# Fitting a nanobody to RacP

A tryptophan on a loop is the landmark of this site on RacP, a protein from Streptomyces. Its broad indole ring and the nearby leucines offer a nonpolar surface, flanked by a helix rich in glutamate.

Target sequence: MARKRSPAAERHAELIQIALLEAAPSGLPFKRLMGACELSQYQTRSGLTALRDLAAQKGWPPLLWTRERGYHFCASEIELEEWERAWVSEKLTQFKRMITGTLAPHLALFPRSRWANYLNTQIEAVKATLEMAASQSG

Starting nanobody (VHH): ELQLVESGGGLVQAGGSLTVSCAASGFKLRSYPMGWSRQAPGKERELVAYILADYFIKYEDTVKGRFTISRDNAKNTLYLQMNSLKPEDTAMYYCARVRLFLDDFDYWGQGTQVTVSG

Modelled complex:
């Protein structure tokens, strides 16, 4: 359920769209996008959020960010797959870190914690599902 | 200020080919999603083809494989190449700028008539 966008955010999204489509298929790092659109950091972030949502509603290629290219509309299914696989890998790392760094110590200190035991079961299930996804070959 | 001028329509026999053009002024075509719509007598206007960047193009099912949308950014001109034309392709053809936050299109020209005779 998307929140109603302000008219300003929609205008900023259109400015960002113009800059990104002009640069296509190349992308723009955040700082260059701010400069090209003459927007503040807040306006640029708000506009990017609005653009991502509006583009998805229109069925456009997803708006992505990568370290190498910055913001851009996806150019191919191959790029989408690579981005999604990287996303899964990053989430697995985050889950492992959360389990070893927070949840496991929580259970060591408070073994009868109903919340920690519940969360551990849920997080391990999600991690296992993502591990299966990450093991899929293309 | 913002203008879209369609041209290149005409009378063509079924099975023939025709290319229509749309010259844009007041904005850069490359910075906006662009499309072609058509309207037959007594019918609603319908989207025929749509280009968001050179790598994202959509066609209405009945023209897929027969029509090709393209653009020349240096000339700021949009094209629709129509092959294997059928009588049901007879319509006024309009180019339009697609609006991001509306379901509407900007139609600023008078269109160009394409008539396909059997």
């Amino acid at each position: 359920m998307a929140r109603k966008r302000s008219p300003a955010a929609e205008r900023h999204a259109e400015l960002i769209q113009i800059a990104l489509l002009e640069a296509a298929p190349s992308g723009l790092p955040f700082k260059r996008l701010m400069g090209a659109c003459e927007l503040s950091q807040y306006q640029t972030r708000s506009g990017l959020t609005a653009l991502r949502d509006l583009a998805a509603q229109k069925g456009w290629p997803p708006l992505l960010w990568t370290r190498e290219r910055g913001y851009h509309f996806c150019a191919s299914e191959i790029e989408l797959e690579e981005w999604e696989r990287a996303w899964v890998s990053e989430k697995l790392t985050q889950f492992k870190r959360m389990i070893t760094g927070t949840l496991a110590p929580h259970l060591a200190l408070f073994p009868r914690s109903r919340w920690a035991n519940y969360l551990n079961t849920q997080i391990e299930a999600v991690k296992a599902t993502l591990e299966m996804a990450a093991s899929q070959s293309g | 200020e913002l203008q879209l001028v369609e041209s290149g329509g005409g009378l063509v026999q079924a099975g023939g080919s025709l290319t229509v053009s749309c010259a844009a002024s007041g904005f850069k075509l490359r910075s906006y999603p662009m499309g072609w719509s058509r309207q037959a007598p007594g019918k609603e206007r319908e989207l025929v083809a749509y280009i968001l960047a050179d790598y994202f193009i959509k066609y209405e099912d009945t023209v897929k494989g027969r029509f090709t949308i393209s653009r020349d950014n240096a000339k700021n001109t949009l094209y629709l190449q129509m092959n294997s034309l059928k009588p049901e392709d007879t319509a006024m053809y309009y180019c339009a700028r697609v609006r991001l936050f509306l379901d509407d299109f900007d139609y600023w020209g008078q269109g160009t008539q394409v008539t396909v005779s059997g």

All structures and outcomes here are computed, and none is confirmed by experiment. Numbering runs sequentially along each chain and follows no antibody scheme.

The binder meets that tryptophan, Trp60, with its three binding loops, CDR1, CDR2 and CDR3. Replaced residues always belong to the binder, and the partners they touch belong to the target. Each mutant is built on and compared with the current lead, initially the starting nanobody.

## K28R+S31G+R99D+F101V

In CDR1, Lys28 forms a salt bridge and Ser31 a hydrogen bond with target Glu22. In CDR3, Arg99 pairs with Glu14 and bonds through its backbone to Lys58, while Phe101 covers Glu10, Glu14 and Leu54. With these replacements in place, the target is predicted to be engaged better than by the current lead.

Arg28 keeps the salt bridge, the Gly31 backbone bonds to Gln17, Asp99 retains only the backbone bond, and Val101 touches just Glu10. Binder Asp106 now sits near the like-charged Glu14. With so much given up, the contacts do not readily explain the gain. All four replacements carry forward.

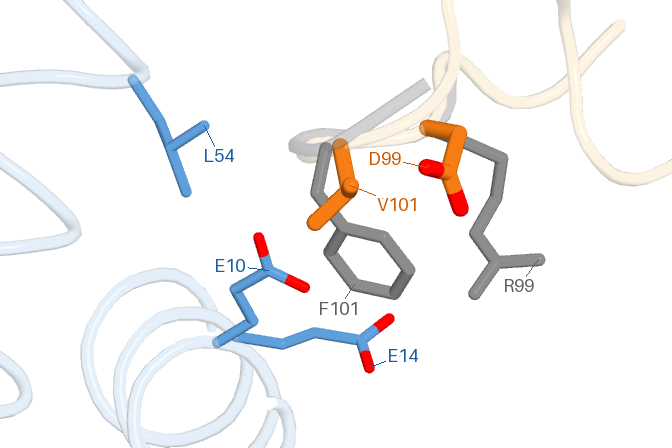
F101V and R99D near target Glu10, Glu14 and Leu54, with old side chains gray, new ones orange and target residues blue. In every panel, a dashed line is a polar contact in that particular model; the description keeps to bonds found in a majority of the models.

## P33S+L52F+Y55V+F56S

Pro33 in CDR1 and Leu52 in CDR2 rest against target Leu21 and Trp60. Leu52 and Phe56 touch Pro61, and Tyr55 leans on Phe73 and bonds to its backbone. The predicted change in binding is a large decrease.

No reliable binding arrangement emerges. Reshaping so much nonpolar surface at once probably spoils the fit around Trp60.

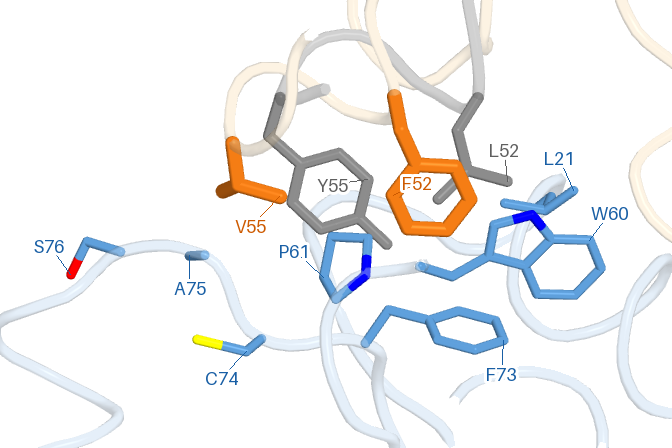
L52F and Y55V beside target Leu21, Trp60, Pro61 and Phe73.

## R30K+Y55T+V101F

Arg30 in CDR1 hydrogen-bonds to the target backbone at Glu22 and Ala24, Tyr55 holds Phe73, and Val101 touches Glu10. These replacements greatly loosen the binder's modelled grip.

The binder cannot be placed with confidence. Lysine preserves the charge and Phe101 was present at the start, so losing Tyr55 is the likeliest cause.

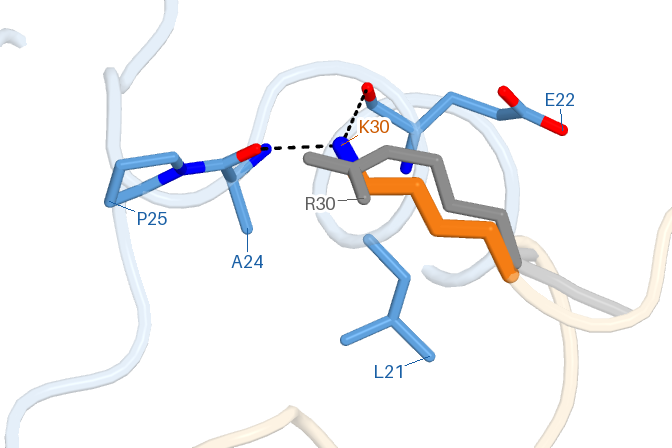
R30K beside target Leu21, Glu22 and Ala24.

## G31A+Y55S+L100I

Gly31 bonds to target Gln17 and Tyr55 to Phe73, while Leu100 in CDR3 nestles among Ala13, Glu14, Leu51, Leu54 and Trp60. This mutant is expected to engage the target less well than the current lead.

Ala31 keeps its bond and adds contact with Ile18 and Glu22, but Ser55 has no steady partner and Ile100 reaches only Leu54 and Trp60. Serine is probably too short, and isoleucine, branching nearer the backbone, may fit the pocket poorly.

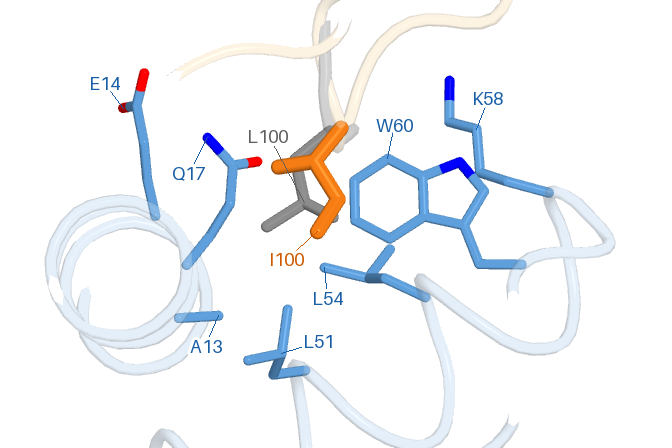
L100I among target Ala13, Leu51, Leu54 and Trp60.

## R30K+Y55T+L100G+V101F

Arg30 and Tyr55 bond to the target backbone, Leu100 fills the pocket beside Trp60, and Val101 meets Glu10. Computed binding shows a steep decrease.

The complex is too uncertain to read. These replacements include a set that already fared badly, so the cost of glycine cannot be separated out.

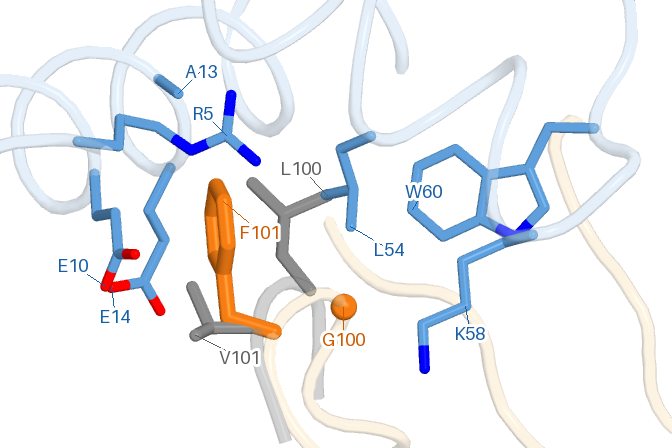
L100G and V101F near target Glu10, Glu14, Leu54 and Trp60.

## A53L+D99Q

Ala53 in CDR2 has no steady partner, and Asp99 bonds through its backbone to target Lys58. Altering this pair tightens the predicted grip.

Leu53 reaches Leu21 and Phe73, and Gln99 keeps the backbone bond. Binder Tyr55 gains a bond to Cys74 and Leu100 one to Lys58, although Pro33 leaves Leu21 and Leu52 leaves Pro61. Covering more nonpolar surface may help, as may removing a negative charge near the acidic helix. Both replacements are kept.

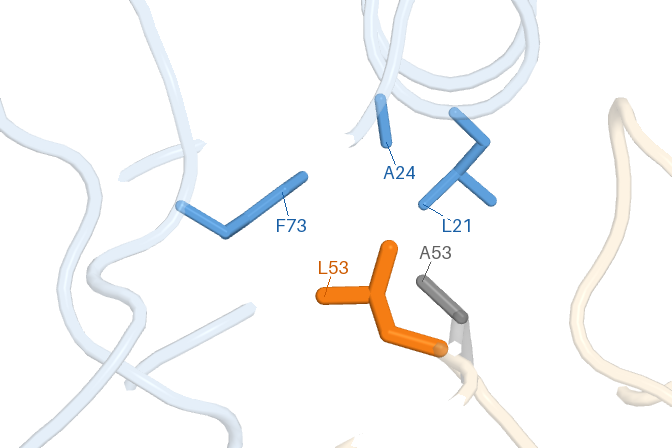
A53L beside target Leu21, Ala24 and Phe73.

## R30K+D54P+L102S

Arg30 bonds to target Glu22 and Ala24, binder Asp54 in CDR2 makes no lasting contact, and the Leu102 backbone in CDR3 bonds to Lys58. With these replacements, modelled engagement is better than for the current lead.

Lys30 preserves the bonds and also lies against Leu21. Pro54 has no steady partner, and Ser102 keeps its bond to Lys58 while Leu100 loses its own. The added packing may contribute, or proline may stiffen the loop. This mutant becomes the current lead.

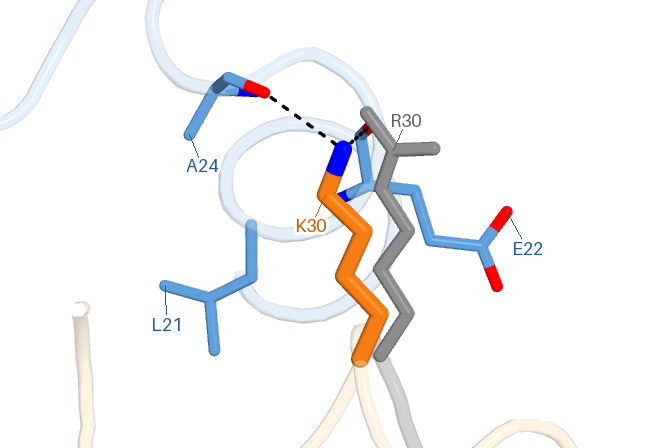
R30K with target Leu21, Glu22 and Ala24.

## G31V+Y32M

In CDR1, Gly31 bonds to target Gln17 and Tyr32 rests on Ile18. The expected change in binding is a decrease.

Val31 touches Ile18 and Glu22 but loses the bond, Met32 only grazes Leu21, and binder Lys30 slips off Leu21. Extra bulk at position 31 may shift the loop, though the missing ring could also matter.

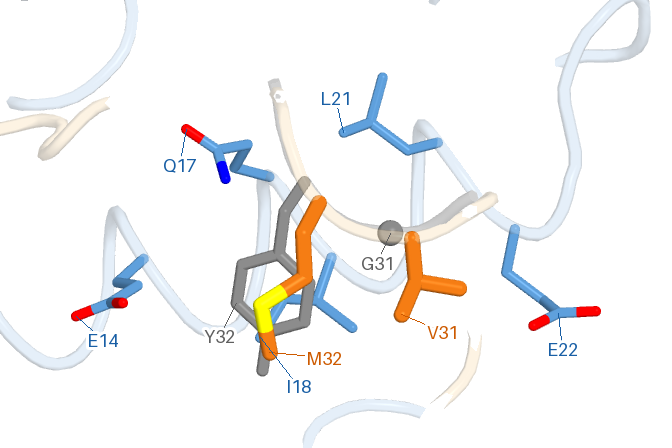
G31V and Y32M along target Gln17, Ile18, Leu21 and Glu22.

## Y32R+F56I

Tyr32 contacts target Ile18, while Phe56 in CDR2 lies across Gly59, Trp60 and Pro61. Replacing them sharply weakens the computed grip.

No dependable placement is found. Both flat rings are gone, and a charged chain and a smaller branched one probably cover these surfaces less well.

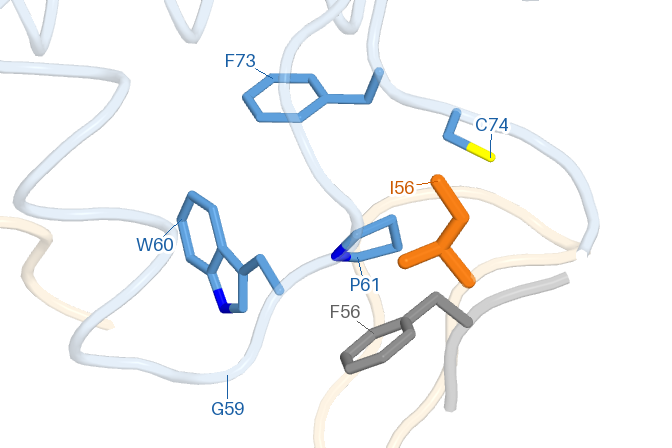
F56I beside target Gly59, Trp60 and Pro61.

## K30R+Y32W+L52K

Lys30 contacts target Leu21, Glu22 and Ala24, Tyr32 touches Ile18, and Leu52 spans Leu21 and Trp60. In this mutant, predicted engagement is far worse than in the current lead.

The new contacts are uncertain. Arg30 served in earlier leads, so suspicion falls on the charge of Lys52 in a nonpolar patch or the bulk of Trp32.

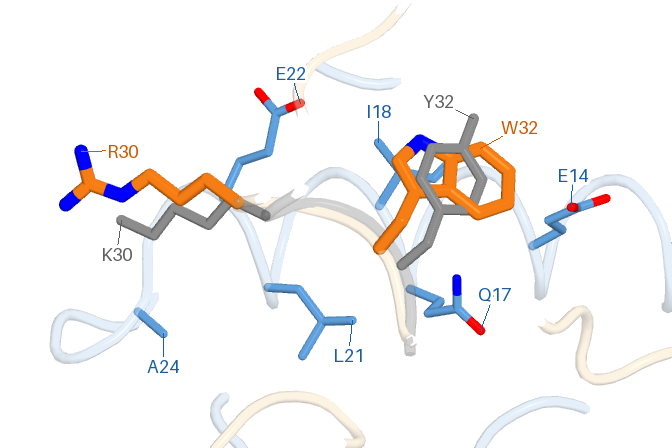
K30R and Y32W, laid onto the earlier design's pose, near target Ile18, Leu21 and Glu22.

## G31L+P33M+L53M+L100V

Gly31 bonds to target Gln17, Pro33 touches Trp60, Leu53 meets Leu21 and Phe73, and Leu100 occupies its pocket. Modelled binding shows a large decrease.

The methionines keep their predecessors' partners, but Val100 touches only Glu14. Leu31 adds packing on the helix, while binder Lys30 loses its bonds to the target backbone. An underfilled pocket and a displaced CDR1 plausibly outweigh a new salt bridge from binder Asp103 to Lys58.

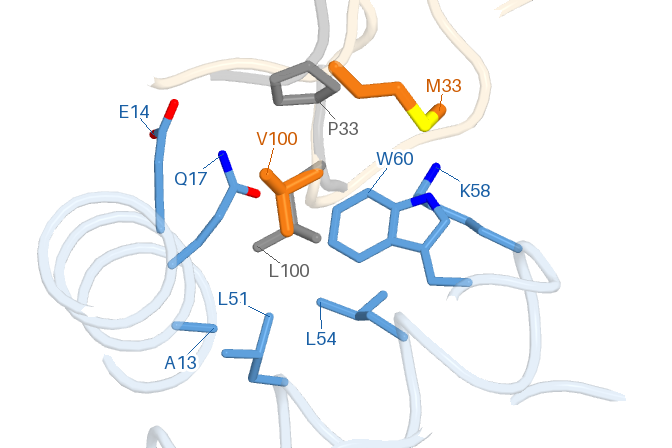
L100V and P33M near target Glu14, Leu51, Leu54 and Trp60.

## P33I+Y55T+I57K+L100G

Pro33 and Leu100 both touch target Trp60, Tyr55 bonds to the backbone of Phe73 and Cys74, and Ile57 in CDR2 has no steady partner. So altered, the binder is expected to hold on far more loosely.

Ile33 adds contact with Gln17, but Thr55 and Lys57 hold nothing steadily and Gly100 merely skims the pocket. Binder Gly31 and Gln99 lose their backbone bonds. Removing the tyrosine and leucine anchors is the likely cause.

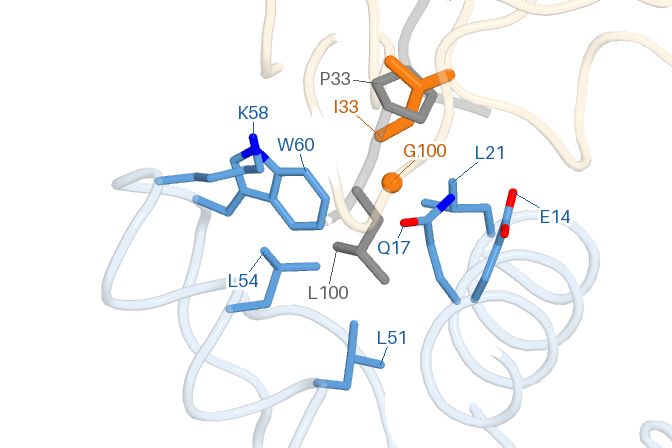
L100G and P33I near target Gln17, Leu54, Lys58 and Trp60.

## K30H+G31I+Y32W+L53F

Lys30, Gly31 and Tyr32 follow the target from Gln17 to Ala24, and Leu53 sits against Leu21 and Phe73. With these replacements in place, computed engagement falls far below that of the current lead.

The binder's position is unresolved. Bulkier side chains may crowd a surface that already fits closely.

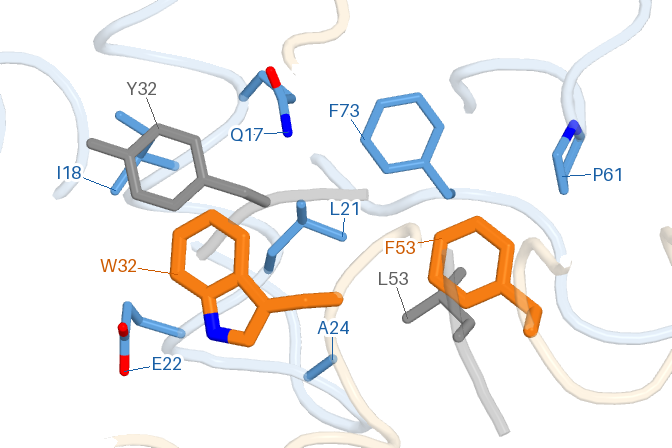
L53F and Y32W near target Ile18, Leu21 and Phe73.

## L53M+V101R+S102E

Leu53 touches target Leu21 and Phe73, Val101 touches Glu10, and the Ser102 backbone bonds to Lys58. The predicted effect on binding is a decrease.

Those contacts persist, but neither new charge forms a salt bridge. Met53 also reaches Pro61, while binder Tyr55 loses Cys74, suggesting that the longer side chain nudges CDR2 aside.

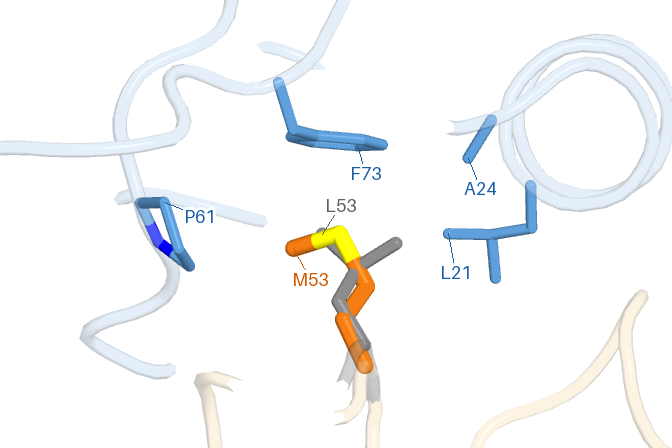
L53M beside target Leu21, Pro61 and Phe73.

## K30G+Y50H+Q99L

Lys30 bonds to target Glu22 and Ala24, Tyr50 in CDR2 hydrogen-bonds to Trp60, and the Gln99 backbone bonds to Lys58. The replacements leave the modelled grip much looser.

No trustworthy complex results. Glycine removes the lysine's reach, and histidine may be too short to bond to Trp60, but neither effect is isolated.

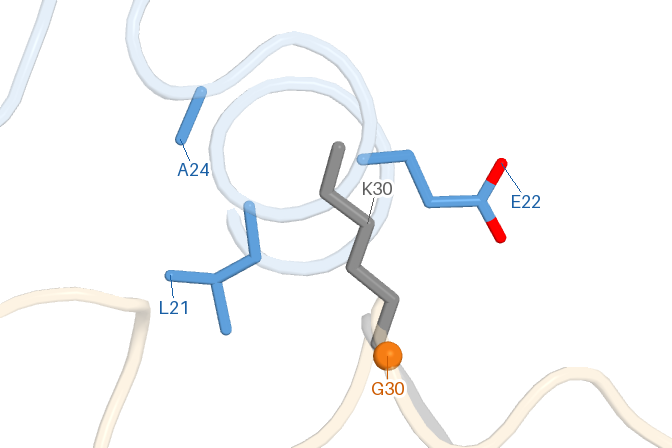
K30G, laid onto the earlier design's pose, beside target Leu21, Glu22 and Ala24.

## K30E+Y55E

Lys30 and Tyr55 hold the target backbone, around Glu22 and Phe73 respectively. With glutamate at both positions, the target is predicted to be engaged far less well than by the current lead.

Contacts cannot be assigned reliably. Target Glu22 probably repels Glu30, and a carboxylate cannot donate hydrogen bonds as lysine and tyrosine do.

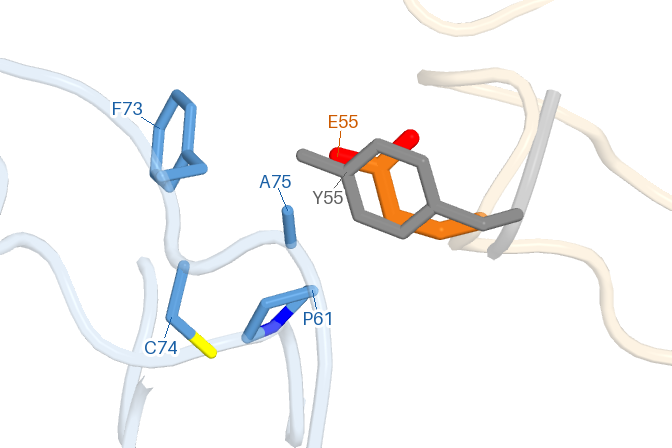
Y55E, laid onto the earlier design's pose, near target Phe73, Cys74 and Ala75.

## Y32F+Y50Q+L52I+L100I

Tyr32 rests on target Ile18, while Tyr50, Leu52 and Leu100 gather around Trp60. The computed change in binding is a decrease.

Phe32 keeps Ile18, but Gln50 only brushes Trp60, Ile52 loses Leu21, and Ile100 again reaches just Leu54 and Trp60. Binder Asp103 gains a salt bridge with Lys58. The lost hydrogen bond and altered branching probably loosen the fit around the indole.

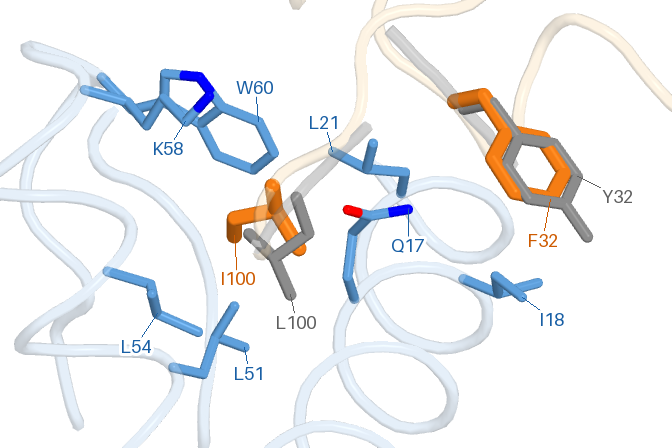
L100I and Y32F near target Ile18, Leu51, Leu54 and Trp60.

## P33Y+L53R

Pro33 lies against target Trp60, and Leu53 against Leu21 and Phe73. Changing both greatly slackens the expected grip.

The binder finds no convincing position. Tyrosine may be too large for the proline's space, and arginine brings charge to a nonpolar patch.

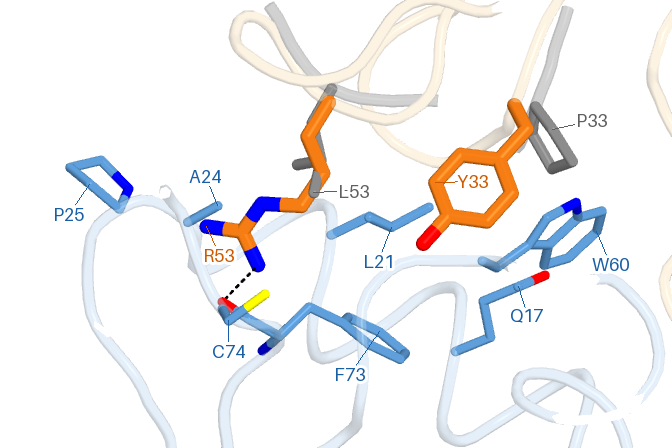
L53R and P33Y near target Leu21, Trp60 and Phe73.

## The resulting design

The best design overall carries K28R+R30K+S31G+A53L+D54P+R99Q+F101V+L102S. It is predicted to bind far better than the starting nanobody, with moderate confidence in the modelled interface.

Final sequence: ELQLVESGGGLVQAGGSLTVSCAASGFRLKGYPMGWSRQAPGKERELVAYILLPYFIKYEDTVKGRFTISRDNAKNTLYLQMNSLKPEDTAMYYCARVQLVSDDFDYWGQGTQVTVSG

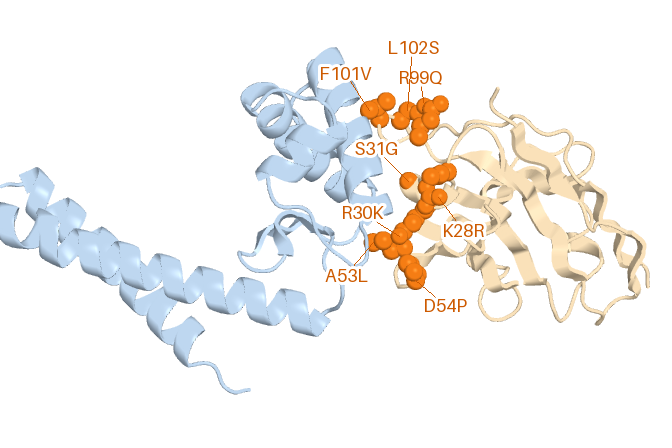
The whole final complex, with the target pale blue, the binder pale orange and side chains that differ from the start as orange spheres.

## What this target wants

The predictions favor a close, nonpolar fit around target Trp60, supplied by binder Pro33, Leu52, Phe56 and Leu100, with a hydrogen bond from Tyr50. Leu53 extends that surface to target Leu21 and Phe73, and Tyr55 reaches the backbone of Phe73 and Cys74.

In CDR1 they favor positive side chains at 28 and 30 near target Glu22, glycine at 31, and tyrosine at 32 against Ile18. Binder positions 99 and 102 hold Lys58 through their backbones and accommodate neutral polar side chains, while valine suffices at 101.

Because replacements came in groups, these individual preferences remain inferences. The predictions argue against bulk at binder position 31, charge at 52 or 53, loss of the tyrosine at 55, and shorter or beta-branched side chains at 100.